Side-chain substitutions in a nanobody designed against a bacterial cold shock domain

The target was a cold shock domain-containing protein from Gammaproteobacteria, with the sequence MQRGDEYQPSDNLGGGEKTGSISDMVYSKGYGFIYSPGFDDNIFFHASGVEDNLFNDLHEGMDVCFSVERGNRGLVATGVKKV

The starting binder was a nanobody (VHH), with the sequence QVQLVESGGGPVEAGGSLRLSCAASGRRFRFGLMAWFRQAPGKEREFLSVLRVNGGRASIADSVKGRFTMSRDPAKITVYLQMNGLKPEDTAVYYCAAGNPFPGFNVDRPEDYRDWGQGTQVTVSS

A model of the two together, with the target as the first chain:
Amino acid sequence: MQRGDEYQPSDNLGGGEKTGSISDMVYSKGYGFIYSPGFDDNIFFHASGVEDNLFNDLHEGMDVCFSVERGNRGLVATGVKKV
Amino acid sequence: QVQLVESGGGPVEAGGSLRLSCAASGRRFRFGLMAWFRQAPGKEREFLSVLRVNGGRASIADSVKGRFTMSRDPAKITVYLQMNGLKPEDTAVYYCAAGNPFPGFNVDRPEDYRDWGQGTQVTVSS
């Protein structure tokens, strides 16, 4: 019986776009975090998940839209762009 | 940048209790974790406890389990460290820290937390 690898929320998280605001940027390491009310944690995103290679244009407080995927170490935002 | 301000430290006799507070200001949702560390003279910063700002139970280091508890005020960005049964070896500067859990984040590592308070001194006399 397998419980640790059981499928869950990714199907619901792969649905339509989500919205949130940039909570923090760590430019030197190429990642940041998004606050979105529907999530318990701030959501990690890597620069490669930002549309049009515009990671360095994102700043704390900006409103963004994004999709959520389950990565190896938790949820990851992809398709991140300014609204 | 988050500003963290610790308070509640001071002198206390062995066996006594203190409650430390850490108030956070700045953007409410900049960080997801708040933690307590302490540093005695000549020693490295020691992890004591951590909790999620948006909910969940605190995790407490084994060395203080049963004596220290961490809690938060759900109405504001304030966390507390209740310290009971204090001993002279608890003498240290106590620090509040905040961060976001990136892949590979280790709650025990001070370097992984981005924001730090200036600390509050706790001195336990015998």

Residues are numbered sequentially along each chain, without an antibody numbering scheme. All structures and binding effects described here were computed, and however plausible, they remain unmeasured predictions.

The site centred on the target's strands, which presented the aromatic residues Tyr31, Phe33, Tyr35 and Phe44. Around them lay the acidic Asp24 and Glu60, a loop carrying Asp40, Asp41 and Asn42, and another carrying Asn72 and Arg73. The starting nanobody set Phe29 of CDR1 and Asn100, Phe102 and Pro103 of CDR3 against the aromatic surface, while its Arg30, Arg52 and Arg114 formed salt bridges with target carboxylates. Each mutant was made from the best design so far and compared with it.

The first mutant carried Phe29→Leu in CDR1, where the phenylalanine packed on the target's Tyr35 and hydrogen bonded through its backbone to Asn42. Introduced into this binder, the substitution was a predicted setback for binding. The mutant could not be placed on the target with confidence. Leucine is hydrophobic but has no flat ring, and may have been a poor partner for the tyrosine.

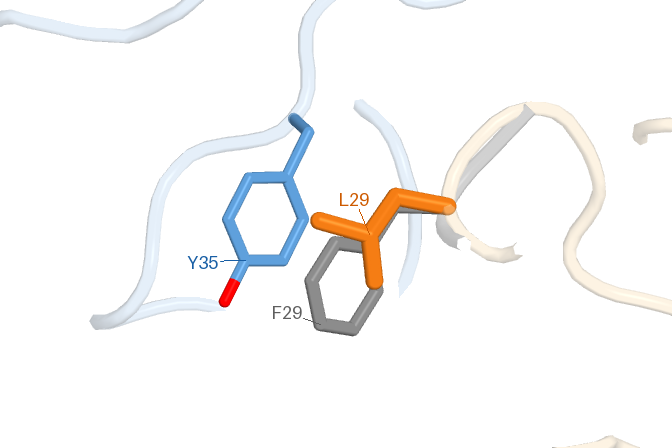
Phe29→Leu beside the target's Tyr35, with the old side chain in gray, the new one in orange and target residues in blue. The close-ups each come from a single predicted structure, whose polar contacts are dashed; some don't hold up in repeat predictions, and the text doesn't count them.

Phe29→Gly/Phe102→Met removed the same ring along with one in CDR3 that lay against the target's Tyr31 and Phe44. Together, these changes in the binding region were computed to disfavor binding. Again no reliable pose emerged. Losing aromatic packing was a plausible cause, although the effects of the two substitutions could not be separated.

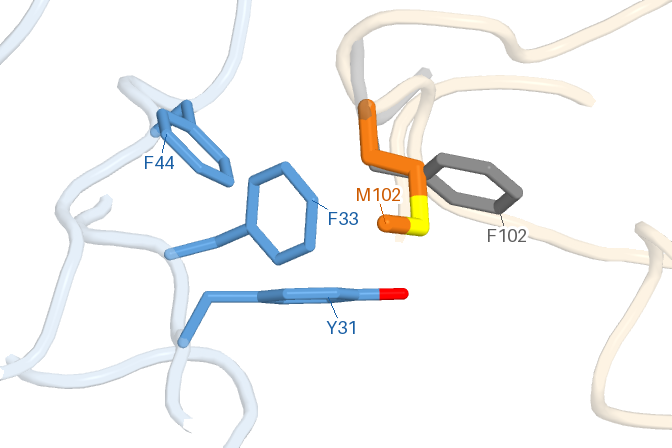
Phe102→Met, laid onto the earlier design's pose, with the target's Tyr31, Phe33 and Phe44.

Phe31→Asp altered a CDR1 residue that only grazed the target's Asn42. Its predicted effect was to reduce binding. The mutant's position on the target was uncertain, and so slight an original contact did not explain the loss. A carboxylate may have been unwelcome near the target's Asp40 and Asp41, or the ring may have supported the binder's own loop.

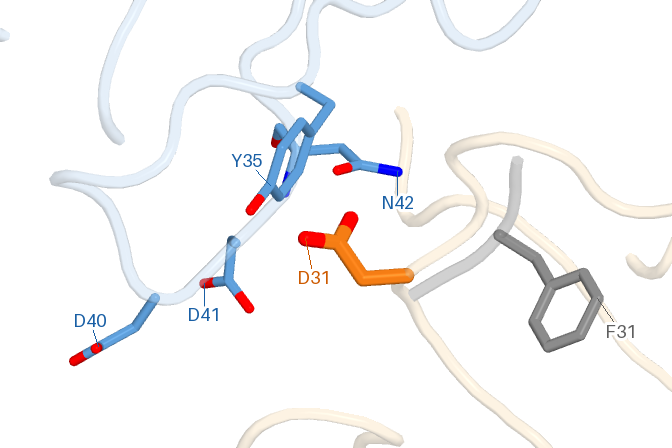
Phe31→Asp, laid onto the earlier design's pose, with the target's Tyr35, Asp40, Asp41 and Asn42.

Pro101→Leu/Phe105→His changed two CDR3 residues, a proline that brushed the target's Phe33 and a phenylalanine with no persistent target contact. The calculations pointed to a large gain in affinity, and the pair was carried forward. The binder shifted, and Leu101 packed on the target's Asp41, while His105 remained unengaged. Elsewhere, the binder's Arg27 gained a salt bridge to the target's Glu60, and its Asn54 packed on Asp40. Replacing a rigid proline may have let the loop settle differently, but neither substitution was tested alone.

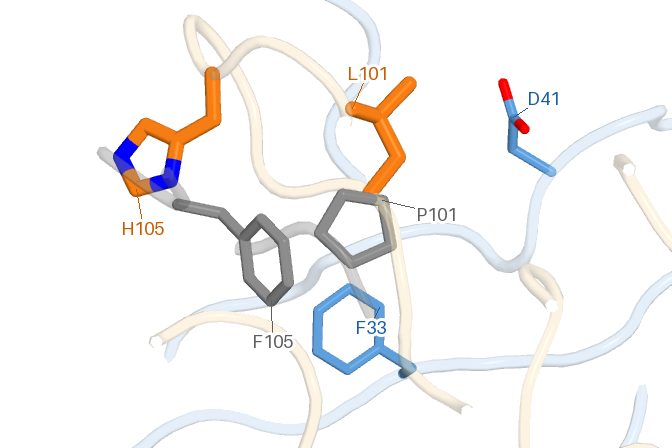
Pro101→Leu/Phe105→His with the target's Phe33 and Asp41.

Asn54→Arg lay in CDR2, where the asparagine packed on the target's Tyr35 and Asp40 and hydrogen bonded to the Asp40 backbone. When it was made, predicted binding went up, and this mutant became the best design so far. Arg54 kept the Tyr35 packing and the backbone bond and added a hydrogen bond to the target's Asn42. The binder's Arg30 also gained a backbone bond to Asn42, although its Arg27 lost some contacts. The long side chain and its flat guanidinium group, rich in hydrogen bond donors, probably helped to span this part of the site.

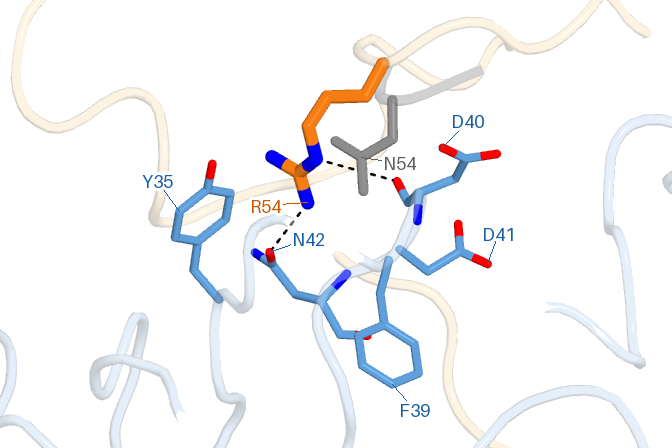
Asn54→Arg, with the old binder laid onto the new pose, among the target's Tyr35, Asp40, Asp41 and Asn42.

Gly55→Ser added a hydroxyl at the next CDR2 position, which had no lasting contact with the target. Following this substitution, the binder was expected to bind about as tightly as before, and the glycine was kept. The pose shifted and Ser55 hydrogen bonded to the target's Asp40. Such a bond may do little more than replace one to water.

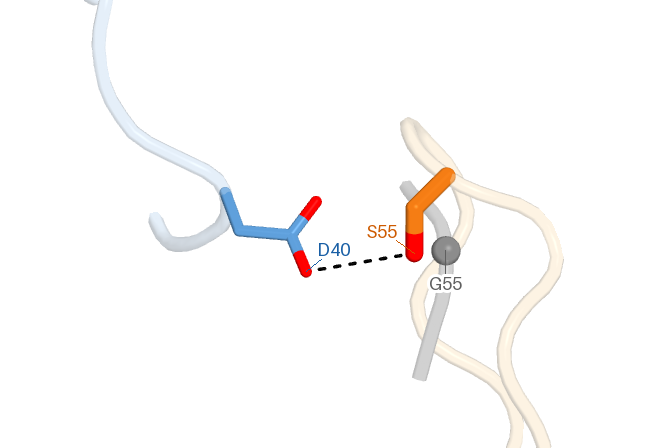
Gly55→Ser beside the target's Asp40.

Phe102→Val shortened the CDR3 side chain that now rested on the target's Tyr31, Phe33 and Phe44. In this binder it was a neutral change for predicted binding, and was not adopted. In a shifted pose, Val102 still packed on Phe33 and Phe44 but no longer reached Tyr31. The binder's Pro103 lost the target's Val76, while its Arg114 gained a bond to the Met25 backbone. A smaller hydrophobic residue apparently sufficed here.

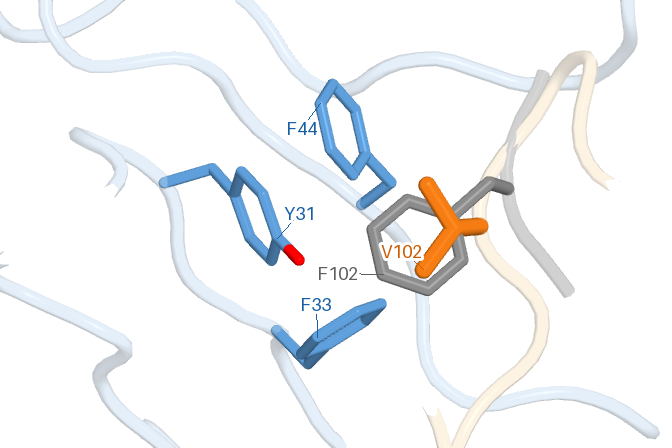
Phe102→Val against the target's Tyr31, Phe33 and Phe44.

Gly104→Glu placed a side chain at a CDR3 position that had only skimmed the target's Arg73. The substitution was modelled to favor binding and was carried forward. Glu104 packed on the target's Asn72 and hydrogen bonded to its side chain and backbone. The binder's Pro103 now formed backbone-to-backbone bonds with Asn72 and Arg73, and its Leu101 reached the target's Tyr7. The gain may have come from this closer seating of the whole loop as much as from the carboxylate.

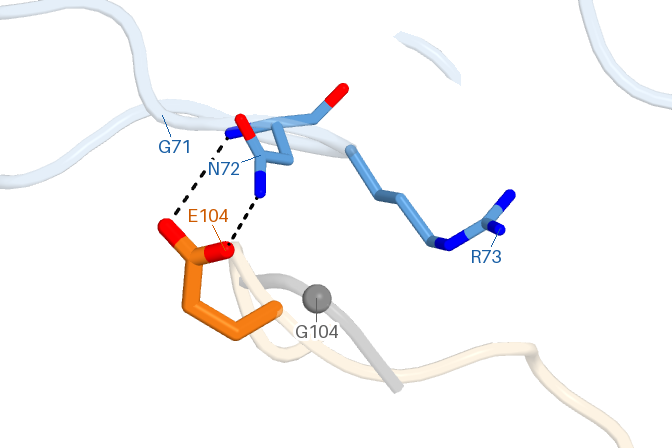
Gly104→Glu beside the target's Gly71, Asn72 and Arg73.

Phe29→Leu/Phe31→Ile made both CDR1 rings aliphatic, the first having packed on the target's Tyr35 and the second having lightly touched Asn42. The computed effect was to reduce binding sharply. The binder shifted, Leu29 held no stable contact, and Ile31 merely brushed the target's Asp41. The binder's Arg30 moved onto Tyr35, and its Arg27 lost the salt bridge to Glu60. Since Phe29→Leu had also been unfavorable alone, it probably contributed.

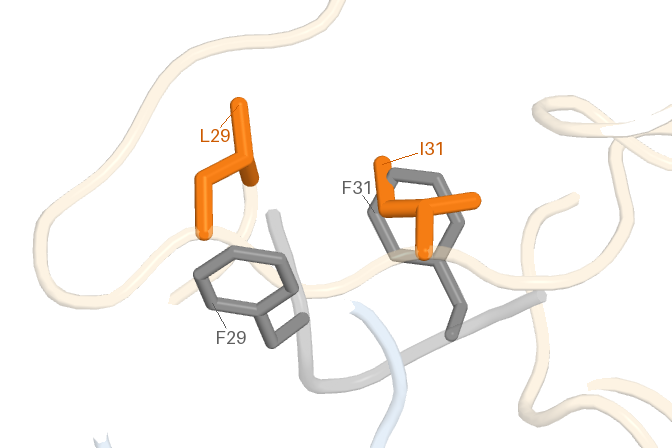
Phe29→Leu/Phe31→Ile, with the old binder laid onto the new pose and no target residue near enough to be drawn.

Pro103→Trp enlarged a CDR3 residue that packed on the target's Phe44, Gly74 and Val76 and bonded through its backbone to Asn72 and Arg73. The predictions indicated a large loss in affinity. Trp103 packed on Phe44 and Arg73, but the backbone bonds disappeared, and in the shifted pose the binder's Arg52 and Leu101 both left the target's Tyr7. The indole was probably too bulky for a place suited to a compact, rigid proline.

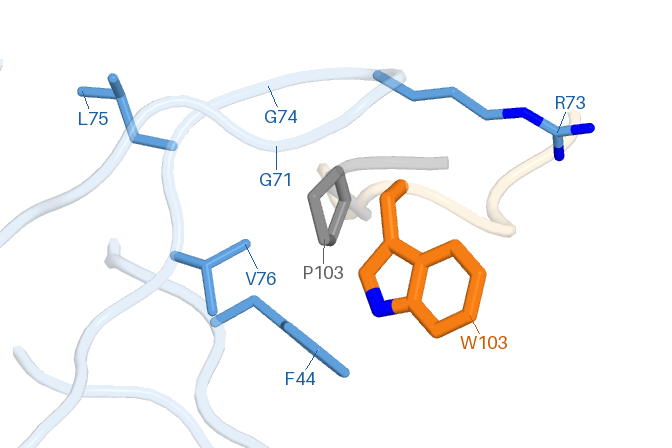
Pro103→Trp among the target's Phe44, Arg73, Gly74 and Val76.

Leu101→Trp replaced the CDR3 leucine that lay against the target's Tyr7 and Asp41. With this substitution, predicted binding went down steeply. Trp101 instead packed on the target's Gly4 and hydrogen bonded to the Arg73 backbone, while the binder's Pro103 lost its backbone bonds and its packing on Gly74. The larger ring seemed to make its own contacts at the expense of the rest of the loop.

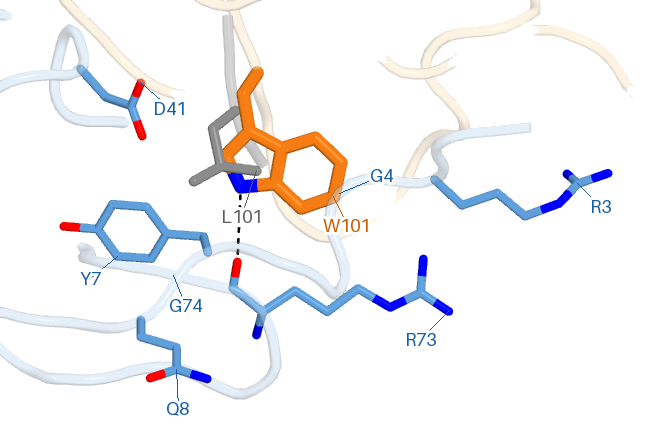
Leu101→Trp with the target's Gly4, Tyr7, Asp41 and Arg73.

Arg30→Gly/Glu104→Thr removed a CDR1 arginine that formed a salt bridge with the target's Asp24 and a backbone bond to Asn42, together with the CDR3 glutamate bonded to Asn72. The resulting binder was expected to bind less tightly. Gly30 only grazed the target's Ser23, Asp24 and Asn42, and Thr104 only grazed Arg73. New contacts from the binder's Arg27 and Arg114 apparently did not compensate, and either substitution could have been responsible.

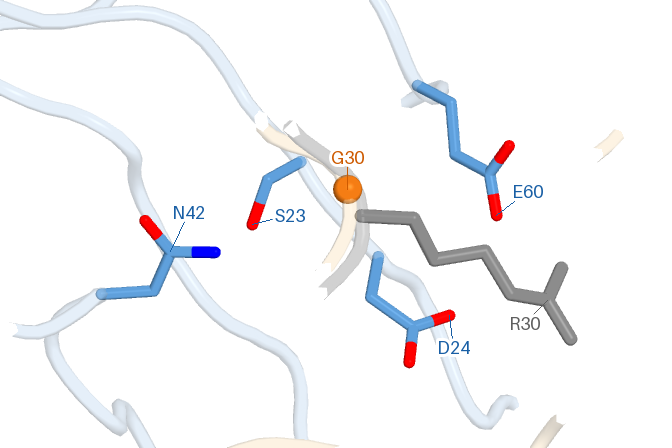
Arg30→Gly with the target's Ser23, Asp24, Asn42 and Glu60.

Arg54→Thr shortened the CDR2 residue that linked the target's Tyr35, Asp40 and Asn42. Introduced alone, it was a major setback for computed binding. Thr54 made only glancing contact with Asp40 and Asp41. The pose shifted, and the binder's Arg30 moved toward Tyr35 as its Arg27 lost the Glu60 salt bridge and its Phe29 lost the bond to Asn42. Threonine was probably too short to hold CDR2, and with it CDR1, in place.

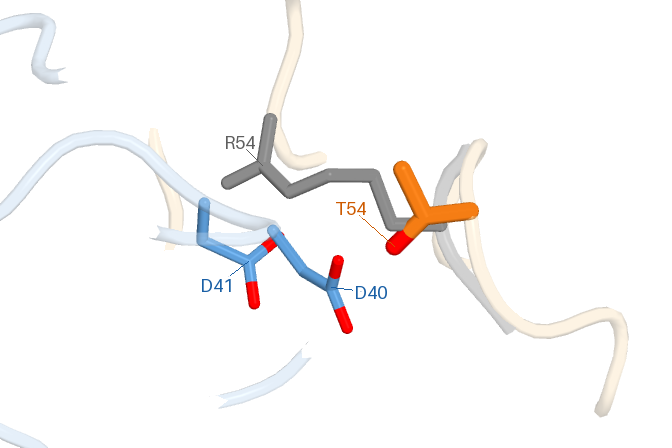
Arg54→Thr, with the old binder laid onto the new pose, beside the target's Asp40 and Asp41.

Arg52→Ser removed a CDR2 side chain that packed on the target's Tyr7 and Asp41 and formed a salt bridge with the latter. The substitution had a neutral influence on predicted binding, and the arginine stayed. Ser52 retained only the Tyr7 contact, but the binder's Leu33, Arg57 and Leu101 gained contacts with the target's Tyr7, Gln8 and Pro9, respectively. These may have offset the lost salt bridge.

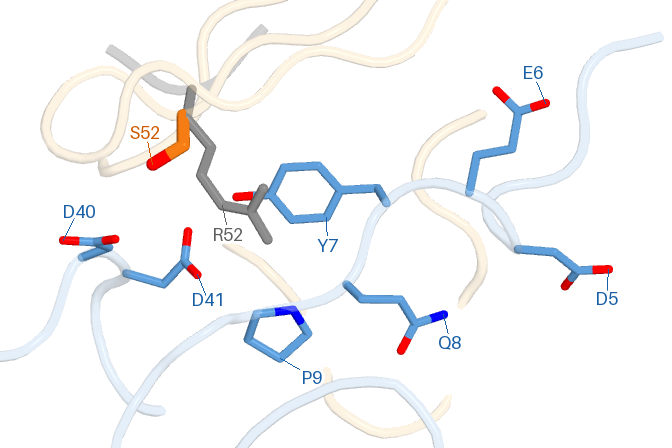
Arg52→Ser with the target's Tyr7, Gln8, Pro9 and Asp41.

Arg54→Lys/Phe102→Val exchanged the arginine on the target's Tyr35, Asp40 and Asn42 for another cation, and trimmed the ring on Tyr31, Phe33 and Phe44. The modelled effect was to reduce binding greatly. Val102 kept those aromatic partners, whereas Lys54 packed on Asp40 and bonded to the target's Phe39 backbone, leaving Tyr35 and Asn42. The pose shifted, and the binder's Leu101 and Pro103 lost contacts. Because the valine had been neutral in an earlier design, the lysine was the likelier cause, suggesting that positive charge alone was insufficient.

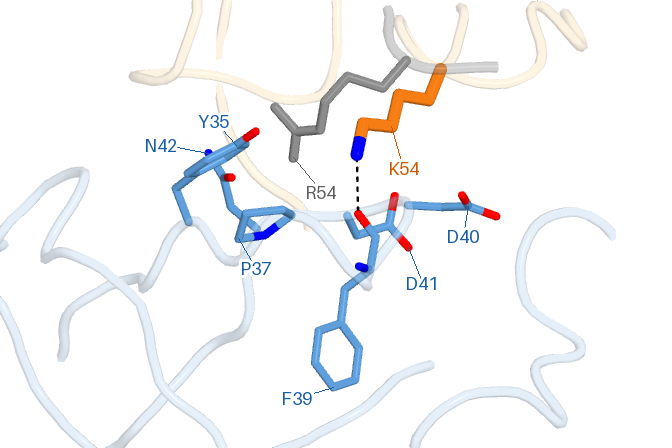
Arg54→Lys with the target's Tyr35, Phe39, Asp40 and Asn42.

Arg57→Thr changed a CDR2 residue in faint contact with the target's Glu6. The calculations suggested no real difference in affinity, and it was not retained. Thr57 only brushed the target's Tyr7, as befitted a peripheral position, and new packing by the binder's Leu101 and Asn106 brought no evident benefit.

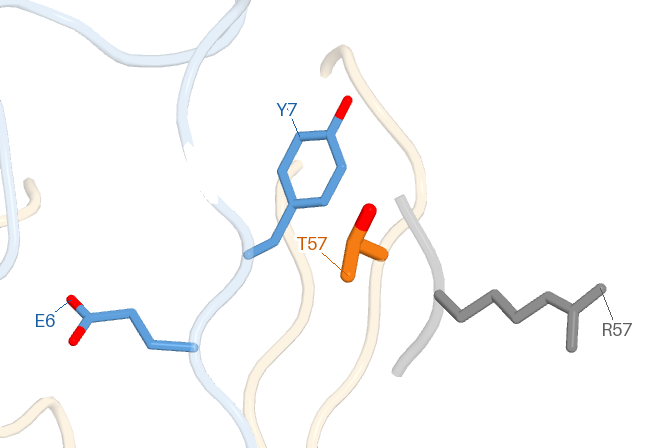
Arg57→Thr beside the target's Glu6 and Tyr7.

Ser59→Phe/Glu104→Tyr replaced a CDR2 serine resting on the target's Arg3 and the CDR3 glutamate bonded to Asn72. With both made, predicted binding stayed about level, and the pair was set aside. Phe59 spread over the target's Met1, Gln2 and Arg3, while Tyr104 lost Asn72 and only skimmed Phe44, Arg73 and Val76. A gain at one position may have balanced a loss at the other, or both effects may have been small.

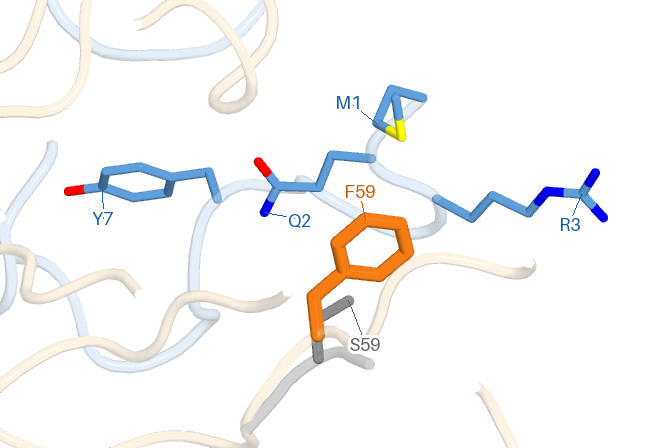
Ser59→Phe with the target's Met1, Gln2, Arg3 and Tyr7.

The best design overall carried Asn54→Arg/Pro101→Leu/Gly104→Glu/Phe105→His. It had a confidently modelled interface and was predicted to bind far better than the starting nanobody. Its sequence was QVQLVESGGGPVEAGGSLRLSCAASGRRFRFGLMAWFRQAPGKEREFLSVLRVRGGRASIADSVKGRFTMSRDPAKITVYLQMNGLKPEDTAVYYCAAGNLFPEHNVDRPEDYRDWGQGTQVTVSS

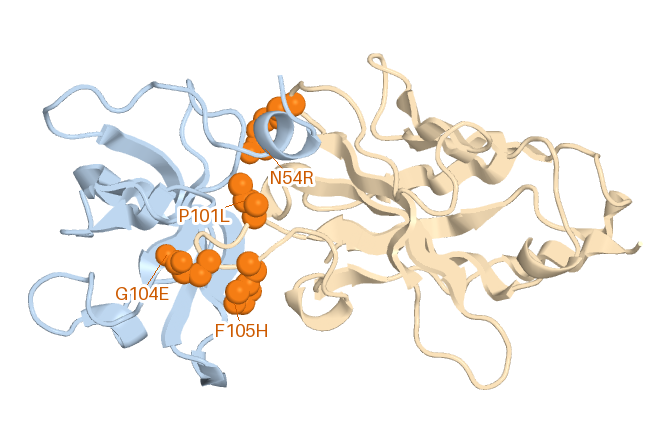
The final complex, with the target in pale blue, the binder in pale orange and the side chains that differ from the start as orange spheres.

Taken together, the predictions favored a binder that covered the target's aromatic strands and held the loops on either side. At the target's Tyr35 and Asn42, they favored phenylalanine at binder position 29 and arginine at 54, where reach and hydrogen bonding seemed to matter more than charge. In CDR3, they favored leucine at 101 against the target's Tyr7 and Asp41, phenylalanine or valine at 102 on Phe33 and Phe44, and a compact proline at 103 bonded to the Asn72–Arg73 backbone. Glutamate at 104 was preferred to glycine, although tyrosine was tolerated alongside Phe59. The binder's Arg27, Arg30 and Arg114 complemented the target's Glu60 and Asp24, but none was tested alone, and binder positions 52, 55 and 57 accepted small polar residues. The changes to avoid, by these predictions, were tryptophan at 101 or 103, loss of the ring at 29, aspartate at 31, and threonine or probably lysine at 54.